# A nanobody against a fish CARD domain

The surface this nanobody covers is a patch of helices and short connecting loops on a CARD domain-containing protein from Euacanthomorphacea. Binding was never measured here: every structure and outcome comes from a structure prediction model.

Target sequence: LSCSPGTLNKHFVDKHRTALIQRVSTVPSLLDELLVRGVIKQEGYNTVMAQATSQAMMRELYKGPLNACGSSGKDIFYEILEELEPFLISDLKKL

Starting nanobody: DVQLQASGGGSVQAGGSLRLSCVASQNILSFNQMGWYRQVPGSQRERVALIGRDRSDIAGSVEGRFTISRDNAKNSIYLQMNNLKPEDSAVYYCRAISQYQYWGQGTQVTVSS

The two are predicted to dock like this:
């Protein structure tokens, strides 16, 4: 939706949004964990799961539930990504 | 639909070695990663070792003592555990991750002092 120019302290998951959309393949597992941890609600889960591809799921996740969550929700999202996609996260930290 | 069969656990004296095996019911190249985790009753599962498509990682607590490997032809991963200590006693689980995550049943490792 809205991108603020000059947002210098982006959360890691926002900084790497494009790469995460393209490269995360464990999306159903990720959504299960986000639901269990209370970052997303059942309605958001269902909407994201209805998308046809991993990329579409990730875009929908960012557009809806992640756009609505605070920094603590994004911290939990990062923790789950590090568990499910540790090598991807390691690669992104080097950038 | 994905089955992971872990084996190779048992009882061993401190300083001994064991090799765990995990056989998958499908081609393991289809997984983003596989790995070994362990759990002592009353605690959370602890990551021990991971193996991805072209790299691996070993937890610091067992670095230098444990190694992870893969045999693609046998759809298997292995955990070689050397210089075992009583604190390594746990149920060891194999895990595979693709779109979904899958867990094996676990195999008990018991290290006597």
């Amino acid at each position: 939706l809205s991108c603020s120019p000059g947002t210098l302290n982006k959360h890691f998951v926002d900084k790497h949004r494009t790469a995460l959309i393209q490269r995360v393949s464990t999306v159903p597992s990720l959504l299960d964990e986000l639901l269990v941890r209370g970052v997303i609600k059942q309605e958001g889960y269902n909407t994201v799961m209805a998308q046809a591809t991993s990329q579409a799921m990730m875009r929908e996740l960012y557009k809806g539930p992640l756009n609505a969550c605070g920094s603590s929700g994004k911290d939990i999202f990062y923790e789950i990504l590090e568990e499910l996609e540790p090598f991807l996260i390691s690669d992104l930290k080097k950038l | 639909d994905v089955q992971l069969q872990a084996s190779g656990g048992g009882s061993v004296q401190a300083g001994g070695s064991l090799r765990l095996s995990c056989v998958a019911s499908q081609n393991i190249l289809s997984f983003n990663q596989m790995g070994w985790y362990r759990q002592v009753p009353g605690s959370q599962r602890e990551r021990v070792a991971l193996i991805g498509r072209d790299r691996s990682d070993i937890a610091g607590s067992v670095e230098g003592r444990f190694t992870i490997s893969r045999d693609n032809a046998k759809n298997s991963i292995y955990l070689q555990m050397n210089n075992l200590k009583p604190e390594d006693s746990a149920v060891y689980y194999c895990r595979a991750i693709s779109q979904y995550q899958y867990w094996g049943q676990g195999t008990q490792v018991t290290v006597s002092s």

Residues are numbered sequentially along each chain, without an antibody numbering scheme. Every change is to the binder, and each candidate is made from, and compared with, the running best.

## CDR3 and CDR1 beside the target's S25

Binder Q99, in CDR3, rests against target P28 and hydrogen-bonds to S29 through its backbone. Does Q99A improve predicted binding? No, it stays about the same. Alanine keeps these contacts, suggesting that the long side chain adds little.

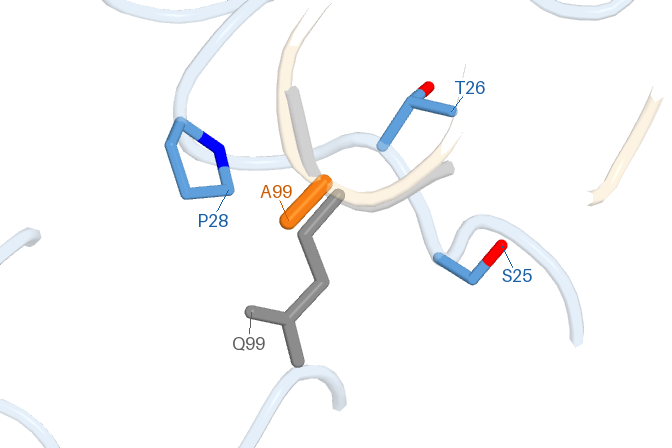
Q99A near target S25, T26 and P28, with the old side chain gray, the new one orange and target residues blue. Dashes in these pictures mark polar contacts in a single prediction; the text counts only contacts that most of the models share.

Next door, binder S98 only grazes target S25 and T26. Does S98A strengthen or weaken the modelled complex? It does neither. Alanine is just as peripheral, so the serine hydroxyl seems dispensable.

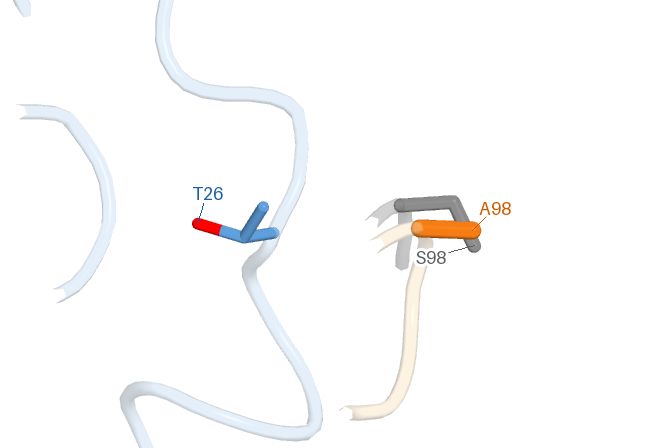
S98A beside target T26.

In CDR1, binder N32 hydrogen-bonds to target S25. Is the binder predicted to bind better with N32I? No, worse. Isoleucine merely brushes S25, T26 and E85. Binder R95 gains a hydrogen bond to target E83's backbone, but that apparently cannot replace the lost amide.

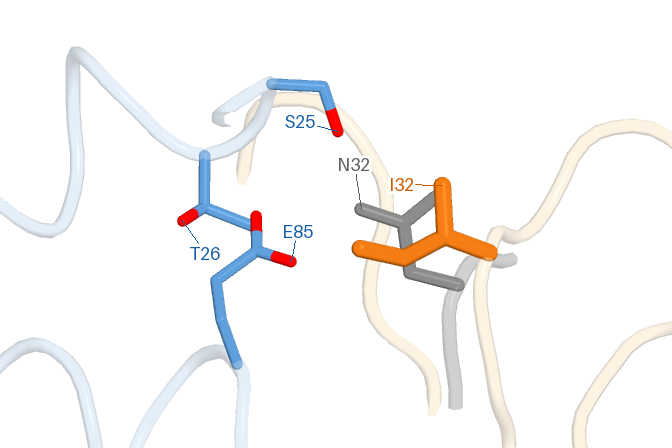
N32I with target S25, T26 and E85.

## CDR2 over the target's P86 and F87

Binder G52 lightly touches target F87. Does G52K raise predicted binding? No, it falls sharply, and the model finds no reliable placement for the binder. Lysine's length or positive charge may not suit this spot.

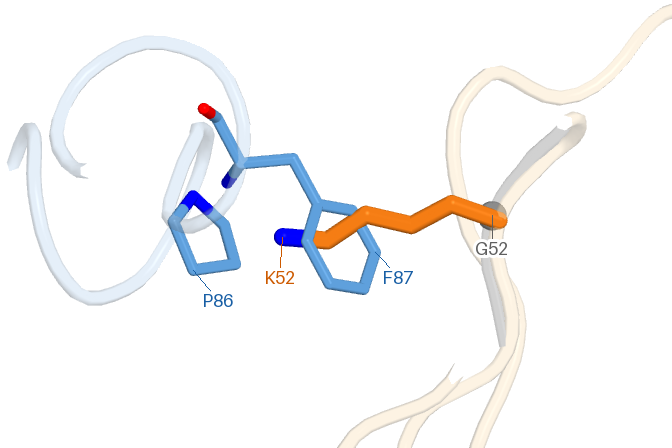
G52K laid onto the earlier design's pose, near target P86 and F87.

Binder L50 lies against target P86 and F87, while S98 skims S25 and T26. Does L50I+S98W strengthen or weaken the predicted complex? Neither. Isoleucine preserves the nonpolar contact, and tryptophan, despite its size, hardly engages the target. The starting design remains the running best.

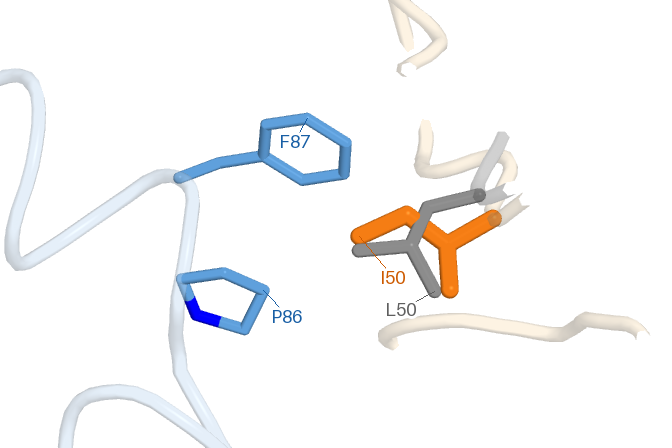
L50I against target P86 and F87.

Binder D57 sits against target F87. Is binding expected to be better with D57M? Yes, better, and this becomes the running best. Methionine covers P86 as well as F87, and a flexible nonpolar chain probably suits those rings better than a carboxylate. Binder framework residue R47 also gains a salt bridge and a hydrogen bond to target E83, the latter to its backbone.

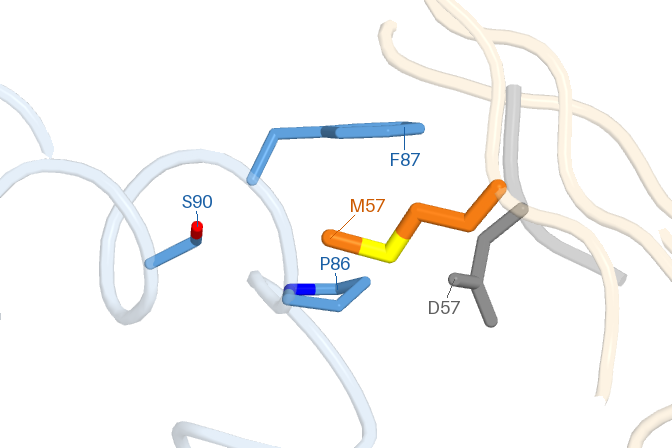
D57M with target P86, F87 and S90.

## CDR3 along the target's S29

In the running best, binder Q101 hydrogen-bonds to target S29 through its backbone. Does Q101L improve computed binding? No, the binder does worse. The backbone bond survives, so the contacts do not explain the drop. Leucine cannot hydrogen-bond to target E33, as glutamine does in the starting design, which may matter.

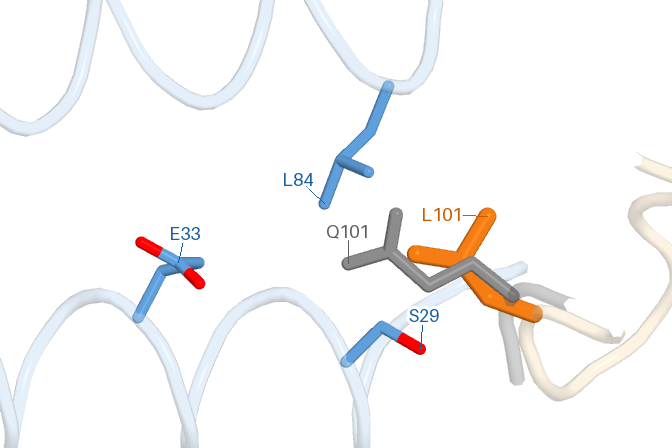
Q101L with target S29, E33 and L84.

Binder Q99 still meets target P28 and S29. With M57 present, does Q99A strengthen or weaken the modelled complex? It does neither. Alanine retains the contacts, again pointing to the backbone's role, although binder R47 slips away from target P86.

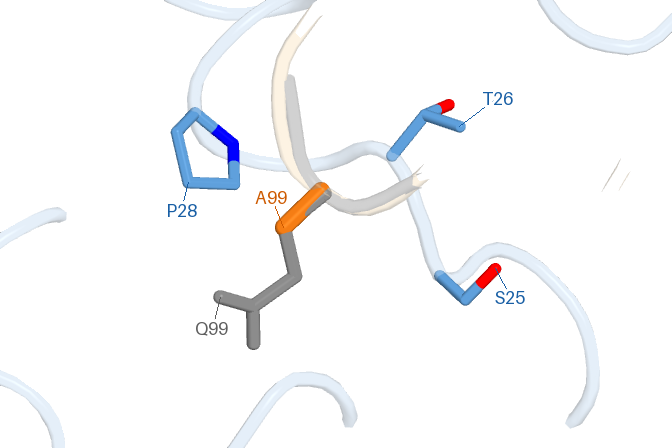
Q99A near target S25, T26 and P28.

## The loops around the target's F87 and T26

Binder L50 covers target P86 and F87. Is the binder predicted to bind better with L50Q? No, far worse. Glutamine reaches the same residues, but probably buries a polar amide where leucine or isoleucine offers hydrocarbon. Binder R55 also ends up near the like-charged target R23.

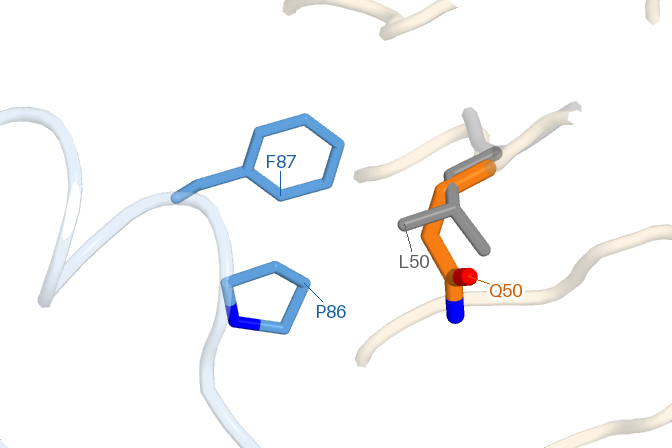
L50Q against target P86 and F87.

Binder R55, in CDR2, leans on target F87 and forms a salt bridge with D91, close to the positive K94. Does R55Y increase predicted binding? No, it drops steeply, and no dependable pose emerges. Tyrosine cannot make the salt bridge, and its rigid ring may also fit poorly.

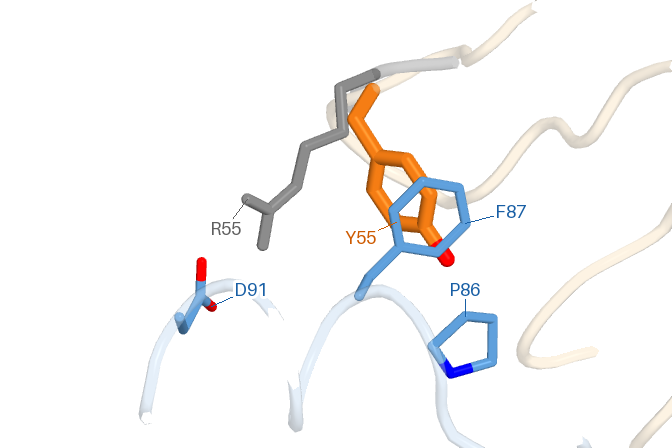
R55Y laid onto the earlier design's pose, near target P86, F87 and D91.

Binder I51, also in CDR2, has only glancing contact with target F87. Does I51Y strengthen or weaken the computed complex? Neither. Tyrosine is equally marginal, so this side chain probably contributes little to the interface.

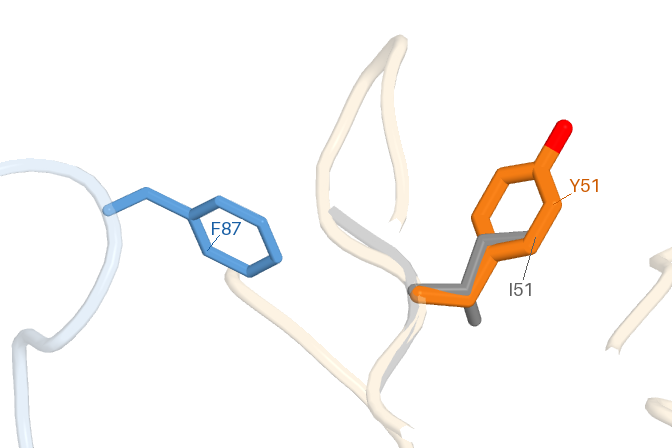
I51Y near target F87.

In CDR1, binder Q33 hydrogen-bonds to target L84's backbone and touches P86. Is predicted binding better with Q33N? Yes, and N33 joins M57 in the running best. Asparagine keeps the hydrogen bond and meets F87 instead. Binder N32 settles against target T26 and binder Q101 against L84, while R47 leaves P86. The shorter amide may let the surfaces sit closer.

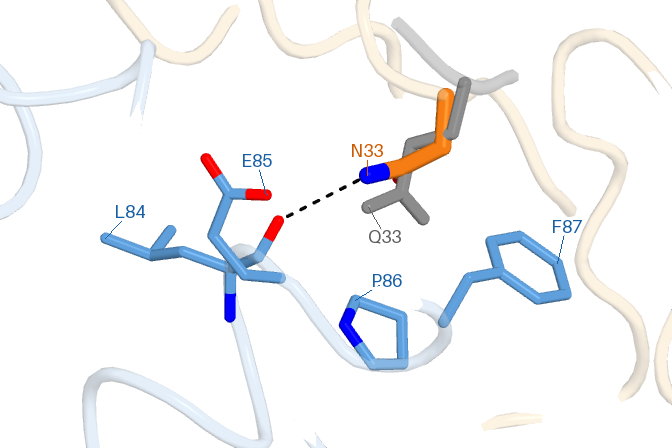
Q33N with target L84, E85, P86 and F87.

Back in CDR3, binder Q99 touches target P28 and bonds to S29. Does Q99M improve modelled binding? No, it stays about the same. Those contacts persist, and binder R95 now presses against target E83. As with alanine, the backbone seems to be what counts.

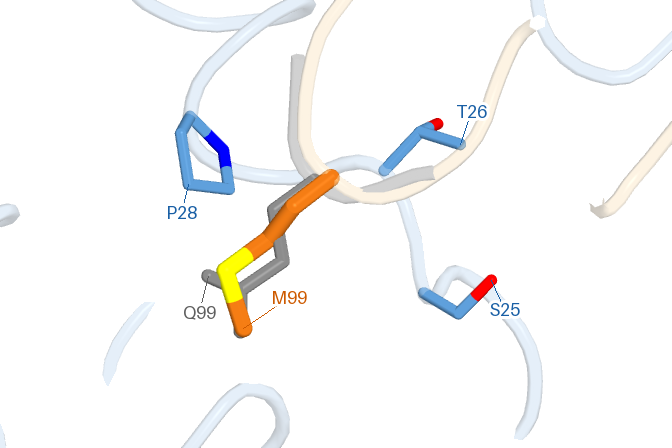
Q99M near target S25, T26 and P28.

Binder S98 now brushes target S25, T26 and S29. Does S98G strengthen or weaken the predicted complex? It strengthens it, and G98 is carried forward. Glycine's backbone hydrogen-bonds to S29, and binder R95 lies against target E83. Binder Y37 loses its bond to E83, I97 its contact with T26, and Q101 its backbone bond to S29. Since alanine and tryptophan brought no gain here, glycine's backbone freedom probably lets the loop reseat.

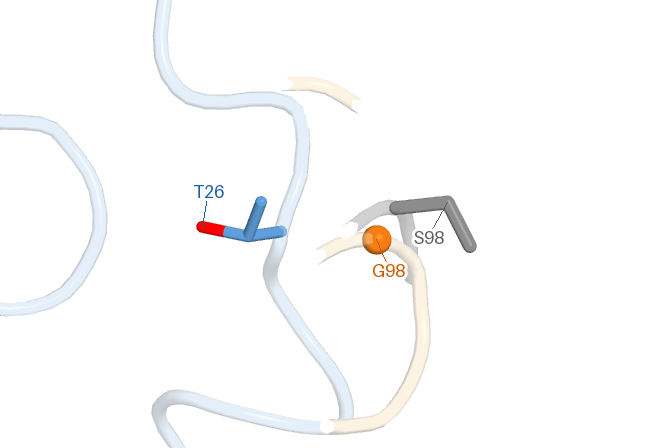
S98G beside target T26.

## CDR2 and CDR3, from the target's D91 to S29

Binder R55 touches target F87 and pairs with D91, near the positive R23. Is the binder expected to bind better with R55K? No, about the same, so arginine stays. Lysine keeps the F87 contact and salt bridge without crowding R23, suggesting that either long, positive side chain serves.

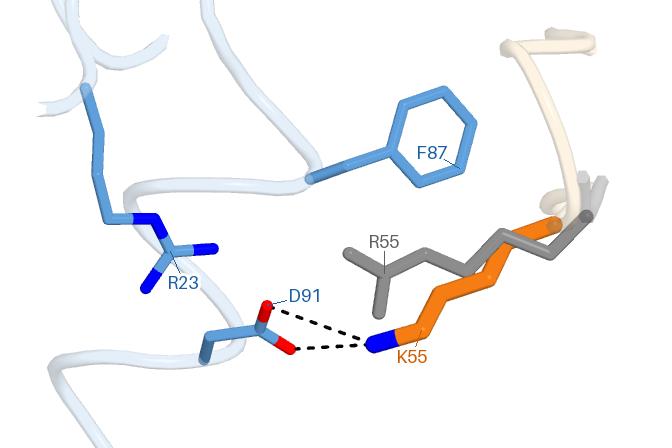
R55K with target R23, F87 and D91.

Binder G52 grazes target F87, while Y100, in CDR3, rests on P28 and bonds to S29 through its backbone. Does G52D+Y100Q raise predicted binding? Yes, it goes up, and the pair enters the running best. Aspartate makes fuller contact with F87, perhaps fitting where lysine was too long or too positive. Glutamine gives up P28 but keeps the S29 bond. Neither change is tested alone, so the credit cannot be divided.

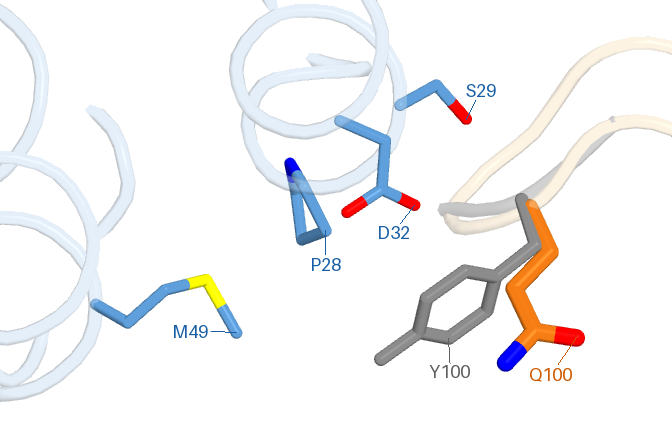
Y100Q with target P28, S29, D32 and M49.

Binder G98 hydrogen-bonds to target S29 through its backbone. Does G98Q strengthen or weaken the modelled complex? It weakens it greatly. Glutamine only skims T26 and the S29 bond disappears, as do binder Q99's bond to target S25's backbone and R95's close packing with E83. Binder Y37 and R95 gain hydrogen bonds to E83, and I97 returns to T26. This partly reverses the shift seen with S98G, suggesting that the favored loop shape depends on glycine.

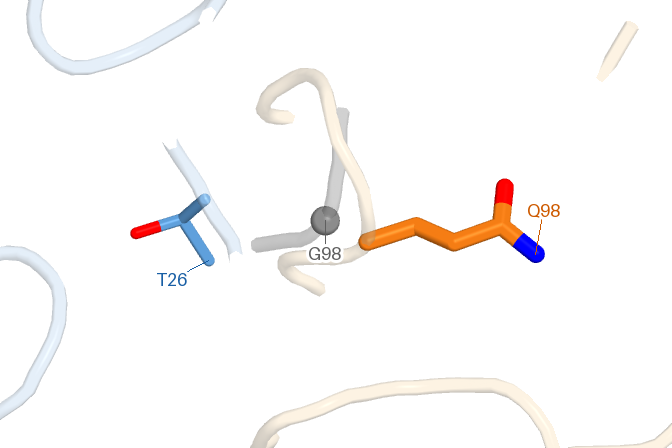
G98Q beside target T26.

Binder R55 still spans target F87 and D91, close to R23. Is computed binding better with R55V? No, worse. Valine touches F87 and avoids the repulsion from R23, but losing the D91 salt bridge apparently costs more.

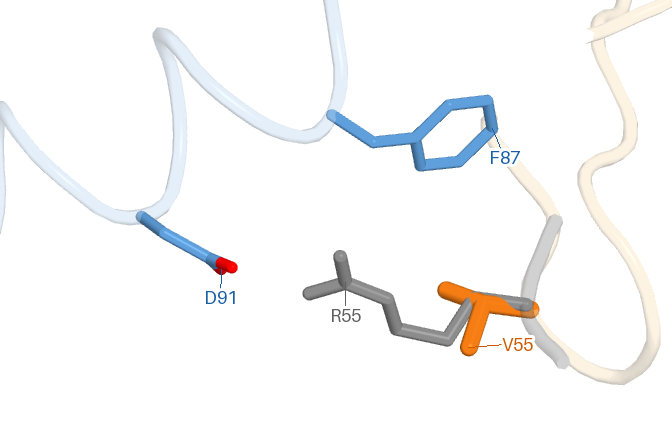
R55V with target F87 and D91.

Besides R55 with its F87 and D91 contacts, the binder has R95, in CDR3, lying against target E83 in a salt bridge. Does R55L+R95T improve predicted binding? No, it is far worse. Leucine retains only F87, and threonine makes no lasting contact. Binder R47 also loses its salt bridges to target E82 and E83, and N33 its bond to L84. Removing both positive charges probably unsettles this polar network, though R95T's own share is not isolated.

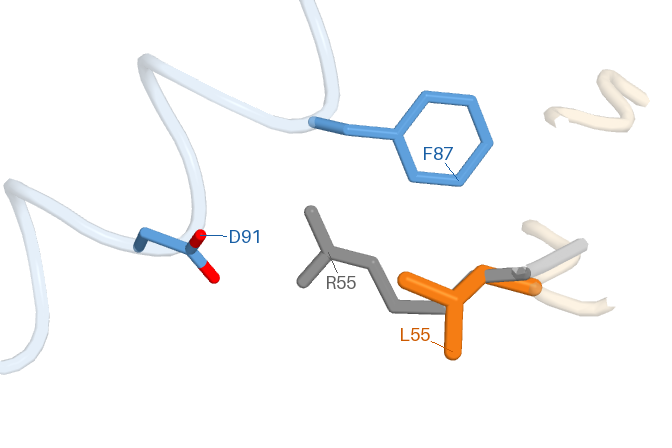
R55L with target F87 and D91.

## The interface as a whole

The best design carries Q33N+G52D+D57M+S98G+Y100Q. It is predicted to bind far better than the starting design, with a confidently modelled interface.

Final nanobody: DVQLQASGGGSVQAGGSLRLSCVASQNILSFNNMGWYRQVPGSQRERVALIDRDRSMIAGSVEGRFTISRDNAKNSIYLQMNNLKPEDSAVYYCRAIGQQQYWGQGTQVTVSS

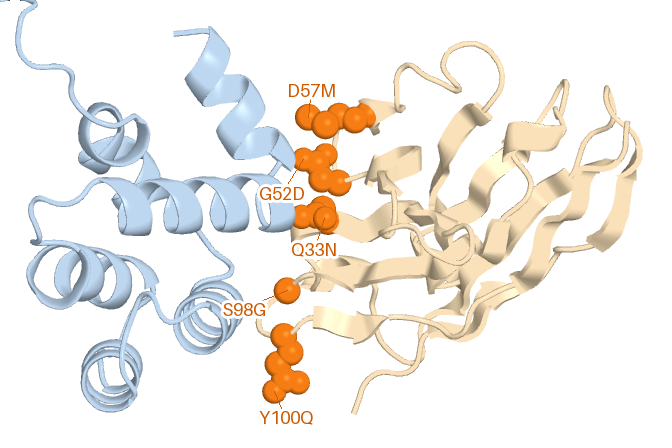
The final complex, with the target pale blue, the binder pale orange and side chains that differ from the start as orange spheres.

Over target P86 and F87, the predictions favor nonpolar binder side chains: leucine or possibly isoleucine at 50, and methionine at 57. They favor a long, positive residue at 55 for target D91, and the best design keeps R47 and R95 facing the acidic E82 and E83. In CDR1, they favor asparagine at 32 and 33, bonding to target S25 and the backbone of L84.

Along target S29, the binder's CDR3 works mainly through its backbone. The predictions favor glycine at 98 and glutamine at 101, which reaches target E33, while 99 tolerates alanine or methionine. Binder D52 and Q100 are supported only as a pair. The predictions argue against isoleucine at 32, glutamine at 50 or 98, lysine at 52, leucine at 101, and giving up the positive charge at 55.